Target, the copper chaperone PCu(A)C from Zetaproteobacteria: MLLALLSASPAYADDLLIEDAWVRLSPPVADSTAAYMVVRNTGSESVKLTGVACDVADSAGMHAMRMDGNRMVMSPLSEVGIPANGEARFSPGGSHVMLMGLKHPLKEGEMVEIVFRLSDGENLTLSAPVRDMRAGHAQHSGMH

Starting binder, a nanobody: EVQLVESGGGLVQAGGSLRLSCVASGIDISNNVIAWYRQPPGNERDWVATIRGDKSKEADSVKGRFTVSRDNAKNTLYLQMNSLEPEDTATYYCWDHMFFIWGQGTLVTVSS

This is the structural model for those sequences.
Amino acid sequence: MLLALLSASPAYADDLLIEDAWVRLSPPVADSTAAYMVVRNTGSESVKLTGVACDVADSAGMHAMRMDGNRMVMSPLSEVGIPANGEARFSPGGSHVMLMGLKHPLKEGEMVEIVFRLSDGENLTLSAPVRDMRAGHAQHSGMH
Amino acid sequence: EVQLVESGGGLVQAGGSLRLSCVASGIDISNNVIAWYRQPPGNERDWVATIRGDKSKEADSVKGRFTVSRDNAKNTLYLQMNSLEPEDTATYYCWDHMFFIWGQGTLVTVSS
Repeated sequence: MLLALLSASPAYADDLLIEDAWVRLSPPVADSTAAYMVVRNTGSESVKLTGVACDVADSAGMHAMRMDGNRMVMSPLSEVGIPANGEARFSPGGSHVMLMGLKHPLKEGEMVEIVFRLSDGENLTLSAPVRDMRAGHAQHSGMH
Repeated sequence: EVQLVESGGGLVQAGGSLRLSCVASGIDISNNVIAWYRQPPGNERDWVATIRGDKSKEADSVKGRFTVSRDNAKNTLYLQMNSLEPEDTATYYCWDHMFFIWGQGTLVTVSS
């Protein structure tokens, strides 16, 4: 009798590590905020983030900052690639996860669950604390 | 260049008034979530007031004394500060929440 091993194909999520995840505390009246993290790929195949969701918001999306002429604008990203043995960075002033239509005001230290959709059809779930980045220099080179 | 530039700070007697301005360049602040923060000497930066569209809110410590407003034609945020108290002494910063940008700050000193 052959023992059938129920092996799923290796999921891309098994090769992904989340580092330095956090959600920015919004000022009162704001109905949106941003999440930041580093997604590292330890696997031998490239992976794409193809969507994002977050239960504290009506919707979530990935965005990048870019110049359009002499004006900075935000552009939605339908996907974000993570090279084999590489990373994708979501950082203040760069690419970020936008949380839109917050269902309640977030509090410092609250843990927010964020779910990425991956190119293999699997999900990657992470938990990120809300941080208040009040202190620092007038220029934002050291904002934490 | 993308920046926010605050102005209008200075030395004022308790009970006096000042109006701060924050002029934006390289971004359009119309309909953005824009806020004023302040950093008292030796302390962390505290929220003062926020405006989004036609909605605004001020911190309890300044409610009734400070009013935030915006002039979209000038791409400028304002903070009208009345009935100033020595505890209002701080460097005041404007913040664009949508683009994650701070200004350089303007110092307000309220003497007794």

The site includes a target loop from Ser26 to Asp31, the nearby Arg24, and a hydrophobic patch of Met65, Met72, Val73 and Met74. Numbering is sequential along each chain. All structures and binding effects here are computed, not measured. Mutations are always in the binder, and each mutant is compared with the working design, the best so far.

Is V33I with F99G expected to enhance or reduce affinity?

It is expected to reduce it greatly, and no reliable binding pose emerges. In the working design, CDR1's Val33 touches target Ala30, while CDR3's Phe99 covers the hydrophobic patch. Glycine removes that cover and isoleucine may crowd the loop, so either could be responsible.

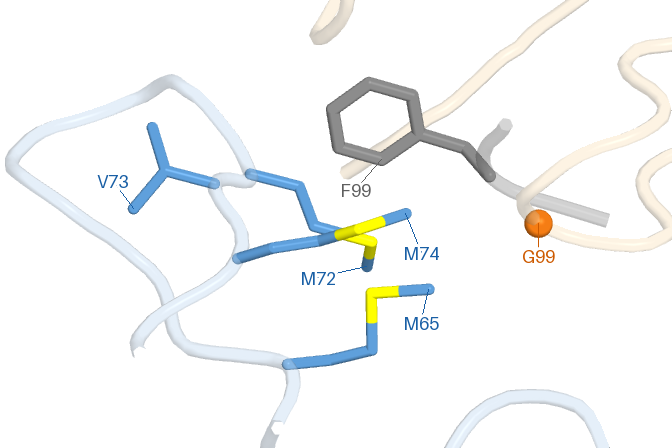
F99G overlaid on the earlier pose near target Met65, Met72, Val73 and Met74, with the old side chain gray, the new orange and the target's residues blue. Dashes in these pictures mark polar contacts in a single prediction; the text counts only contacts that most of the models share.

Does D28P with W95F impair binding?

Yes, predicted binding is severely impaired, with no convincing complex. CDR1's Asp28 only grazes target Arg71, whereas CDR3's Trp95 rests against target Arg24. The smaller ring may support that arginine less well, or proline may distort CDR1.

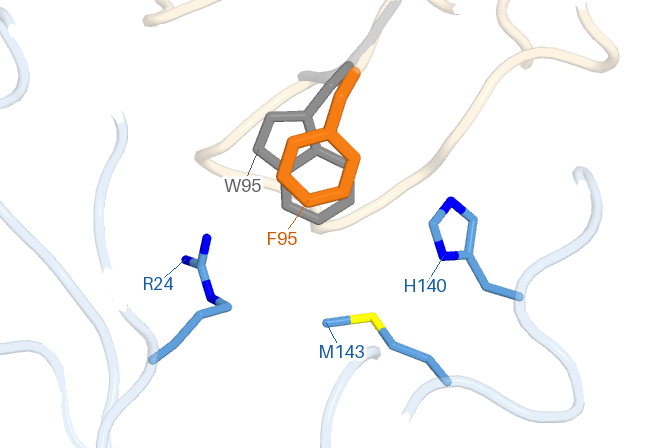
W95F overlaid on the earlier pose, near target Arg24, His140 and Met143.

Which binds more tightly, the mutant with V33L and T50V or the working design?

The working design, by a wide predicted margin; the mutant cannot be placed reliably. CDR2's Thr50 sits against target Pro27 and Pro28 and hydrogen-bonds to the Pro28 backbone. Valine has a similar shape but lacks the hydroxyl for that bond, though the larger Leu33 may also contribute.

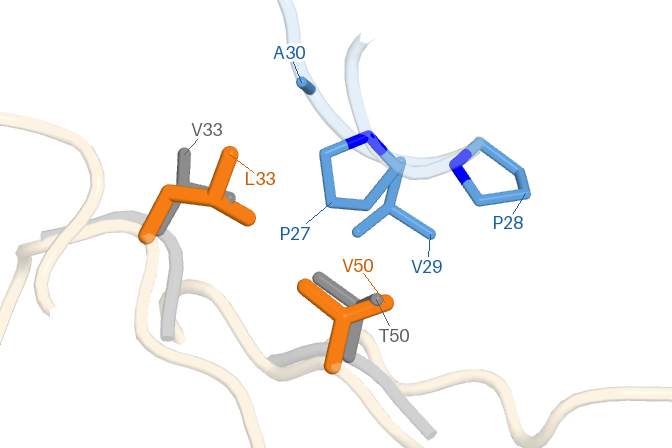
T50V and V33L beside target Pro27, Pro28, Val29 and Ala30.

Does the mutant with G26A, F99Y and F100D lose affinity?

No, predicted affinity is about the same, and the working design stays. CDR1's Ala26 keeps glycine's backbone hydrogen bond to target Met72. Tyr99 still covers the patch and adds a bond to the Met72 backbone. In CDR3, where Phe100 simply leans on target Arg24, Asp100 adds a salt bridge and a hydrogen bond to target Tyr36. However, binder His97 loses its packing against Arg24 and its bond to target Ser26, perhaps offsetting the gains.

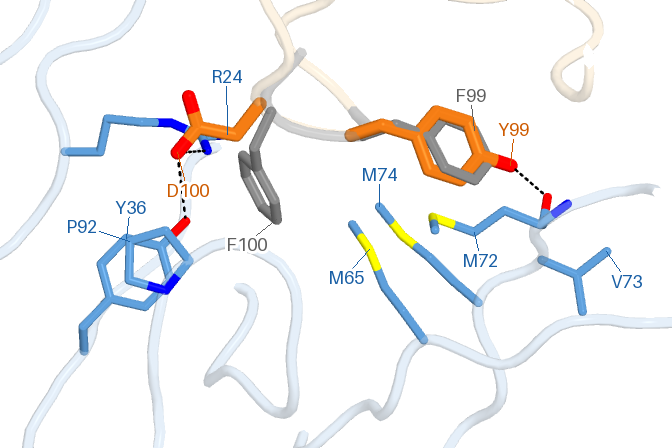
F100D and F99Y with target Arg24, Tyr36, Met65, Met72 and Met74.

I only have budget for mutants predicted to improve binding. Does V33Y with I101W qualify?

It doesn't; predicted binding falls steeply, leaving the pose uncertain. Tyrosine puts a large ring where Val33 meets target Ala30, which suggests crowding. CDR3's Ile101 has no consistent target contact, but tryptophan there could disturb the binder's own loop.

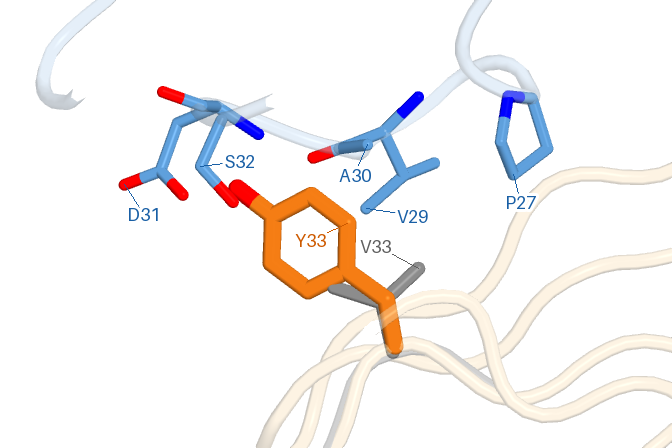
V33Y overlaid on the earlier pose, near target Pro27, Ala30, Asp31 and Ser32.

Do G26F, I27S and F99Y together weaken or strengthen binding?

They are predicted to weaken it sharply, with no dependable pose. Since Tyr99 is tolerated in an earlier mutant, suspicion falls on CDR1. There Gly26 bonds to the backbone of target Met72, and Ile27 brushes target Arg71 and Met72. Adding a ring while removing a hydrophobic neighbor may reshape this stretch.

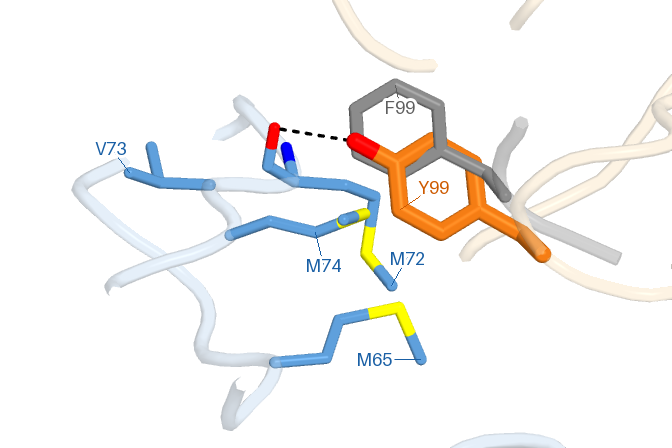
F99Y with target Met65, Met72, Val73 and Met74.

Should T50I with K55V enhance or reduce affinity?

A large reduction is expected, and the complex is unresolved. Isoleucine cannot make Thr50's hydrogen bond to target Pro28. CDR2's Lys55 hardly reaches target Val29, so position 50 is the likelier cause.

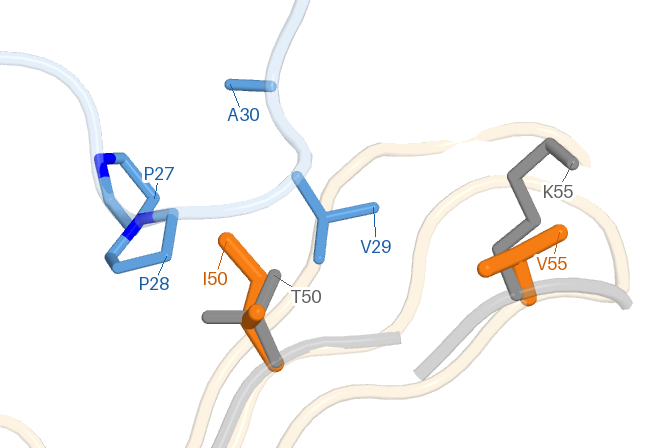
T50I and K55V overlaid on the earlier pose, near target Pro27, Pro28, Val29 and Ala30.

Is binding impaired by D28S with T50I?

Yes, the predicted loss is large, and no clear pose appears. Serine replaces an aspartate that only skims target Arg71. T50I now fares poorly with different partners, which strengthens the inference that Thr50's hydroxyl matters.

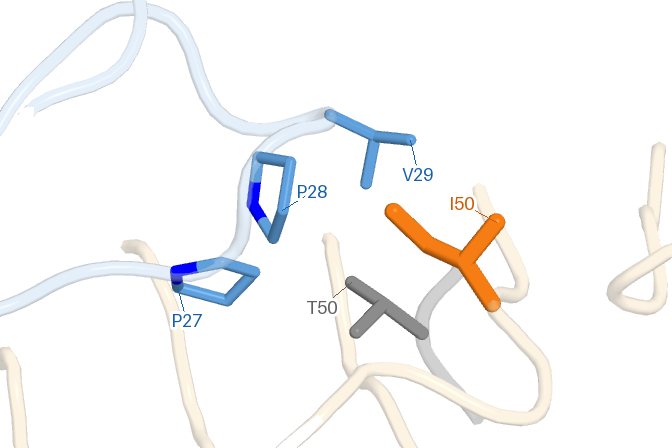
T50I beside target Pro27, Pro28 and Val29.

Compare T50Q plus F100L with the working design: which binds more tightly?

The working design is predicted to bind far more tightly, and the mutant's placement is uncertain. Glutamine can hydrogen-bond, but may be too long to replace Thr50 against the target's prolines. Leucine also removes the aromatic face that Phe100 offers target Arg24, and the effects cannot be separated.

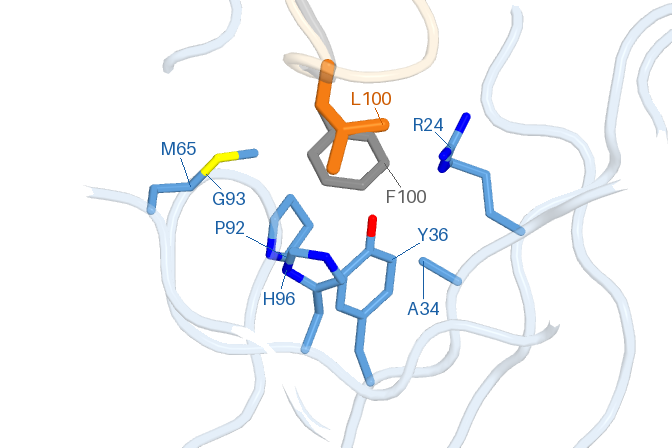
F100L overlaid on the earlier pose, near target Arg24, Tyr36 and Pro92.

Does the mutant with N31G, H97D and F100S lose affinity?

No, it gains predicted affinity and becomes the working design. CDR3's Asp97 keeps histidine's backbone hydrogen bond to target Arg24 and its bond to target Ser26. It gives up a bond to target Ser32 but forms a salt bridge with Arg24. Ser100 trades ring packing for hydrogen bonds to target Arg24 and Tyr36, and binder Ala35 now meets target Pro27. CDR1's position 31 makes no steady contact before or after. Polar partners for the positively charged arginine plausibly explain the gain, though no mutation is tested alone.

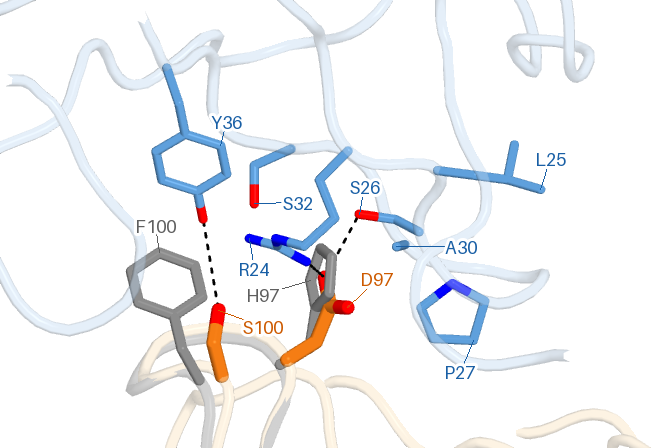
H97D and F100S with target Arg24, Ser26, Pro27, Ser32 and Tyr36.

If my budget covers only predicted improvements, does V33T with K55I qualify?

It does; computed binding goes up, and both mutations join the working design. Thr33, about the size of valine, stays against target Ala30. Ile55 packs against target Val29, which lysine scarcely touches, and binder Trp95 picks up target Pro27. The pair seems to add hydrophobic contact without crowding the loop.

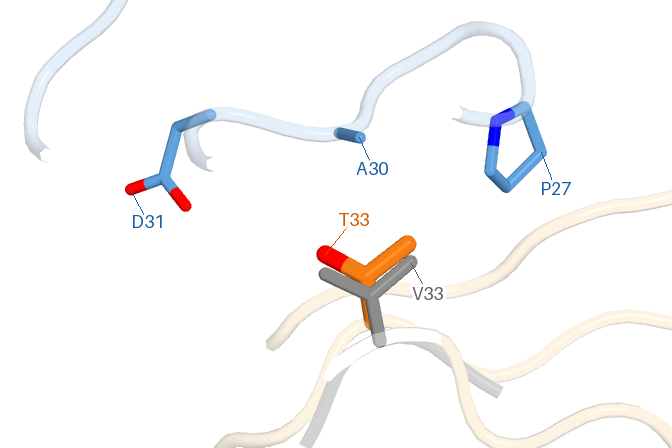
V33T beside target Pro27, Ala30 and Asp31.

Does F99H with S100Y weaken or strengthen binding?

It weakens predicted binding. The smaller, more polar His99 keeps target Met65 and Met72 but loses Val73 and Met74. Tyr100 exchanges serine's hydrogen bond to target Arg24 for packing against Arg24 and Pro92. Binder Val2 gains target Met67, while binder Trp95 leaves Arg24. Thinner coverage of the patch is a plausible cause.

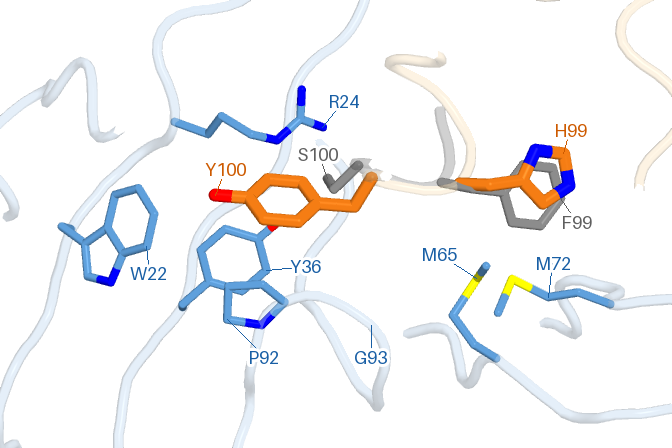
S100Y and F99H with target Arg24, Tyr36, Met65, Met72 and Pro92.

Are T50E, R52F and D97E together expected to enhance or reduce affinity?

They are expected to reduce it drastically, leaving no trustworthy pose. Glu50 brings length and charge to the target's prolines. Phe52, in CDR2, cannot make arginine's salt bridge to target Asp31 or its bond to the target's Val29 backbone. Glu97 keeps its charge but may overreach target Arg24. Any of these could contribute.

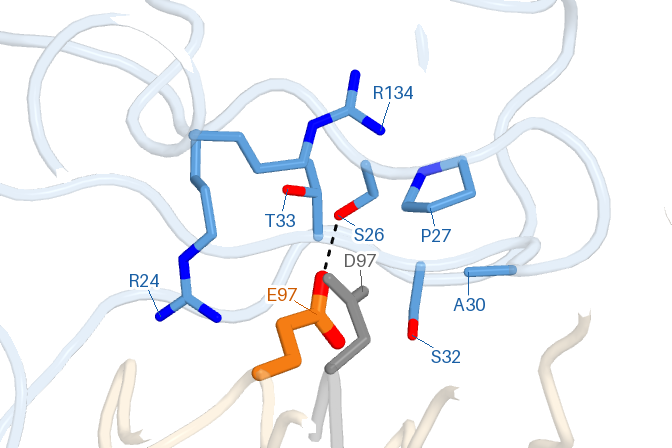
D97E with target Arg24, Ser26, Pro27 and Ser32.

Does G26W with R52L impair binding?

Yes, modelled binding is impaired. Trp26 keeps the backbone bond to target Met72 and adds contact with target Met67 and Asn70. Leu52 still touches target Asp31, but loses the salt bridge and the bond to target Val29. Those losses may outweigh the added packing, or tryptophan may strain CDR1.

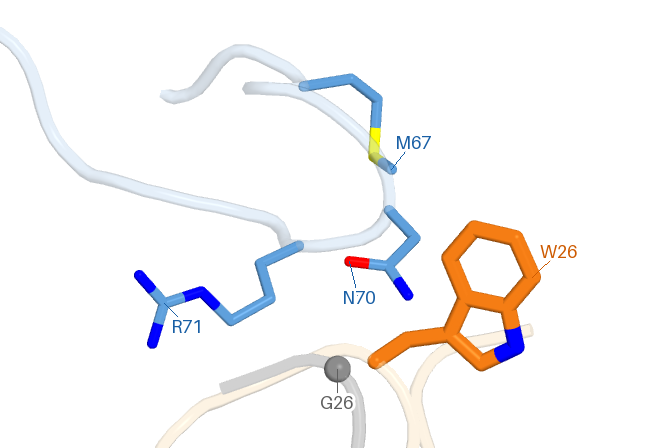
G26W near target Met67, Asn70 and Arg71.

Which binds more tightly, the mutant with R52M and S100T or the working design?

The mutant is predicted to, and it becomes the working design. Met52 gives up arginine's polar bonds but lies along target Val29, Ala30 and Asp31, so its flexible chain may compensate where branched leucine does not. Thr100 replaces serine's hydrogen bond with packing against target Arg24 and Met133, while binder Trp95 loses contact with Arg24. Either mutation, or both, could supply the gain.

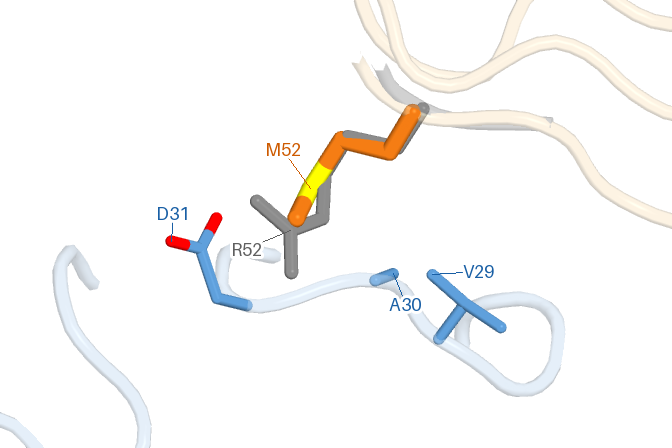
R52M beside target Val29, Ala30 and Asp31.

Does the mutant with T33Y and I55R lose affinity?

Yes, much of its predicted affinity is lost. Tyr33 keeps target Ala30 and adds hydrogen bonds to target Asp31 and Ser32, so its own contacts don't explain the drop. However, Arg55 only brushes target Val29, where isoleucine packs, and binder Met52 loses target Val29 and Ala30. The new bonds apparently cannot make up for a looser fit along the loop.

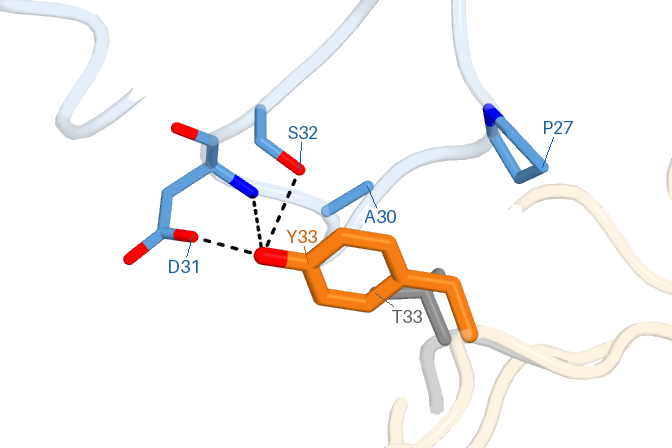
T33Y with target Pro27, Ala30, Asp31 and Ser32.

The best design overall carries N31G, V33T, R52M, K55I, H97D and F100T. It is predicted to bind far better than the starting nanobody, with a confidently modelled interface.

Its sequence: EVQLVESGGGLVQAGGSLRLSCVASGIDISGNTIAWYRQPPGNERDWVATIMGDISKEADSVKGRFTVSRDNAKNTLYLQMNSLEPEDTATYYCWDDMFTIWGQGTLVTVSS

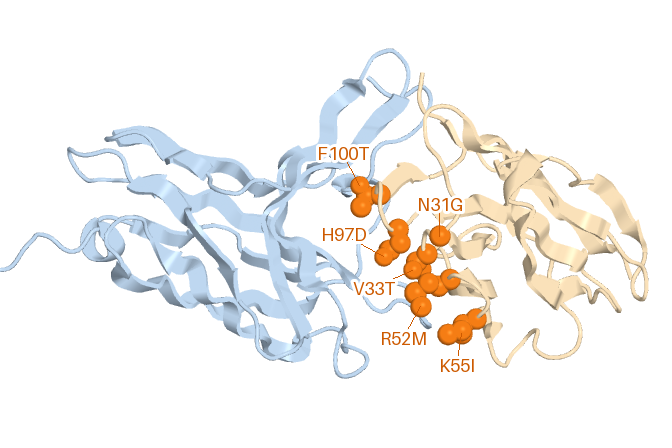
The whole final complex, with the target pale blue, the binder pale orange and the side chains that differ from the start as orange spheres.

What does this target want from a binder?

Along the target's Pro27 to Asp31 stretch, the predictions favor a close fit: threonine at binder position 50 to bond with the backbone, a small residue at 33, and hydrophobic Met52 and Ile55. Around target Arg24, they favor aspartate at binder position 97 and a small hydroxyl-bearing residue at 100. The methionine-rich patch suits phenylalanine or tyrosine at binder position 99, with glycine or alanine at 26 pairing with the backbone of target Met72.

The predictions argue against replacing binder Thr50, enlarging 33 or 26, or shrinking 99, and against gaining hydrogen bonds at the expense of packing along the loop. Because the mutations all come in groups, each of these preferences remains an inference.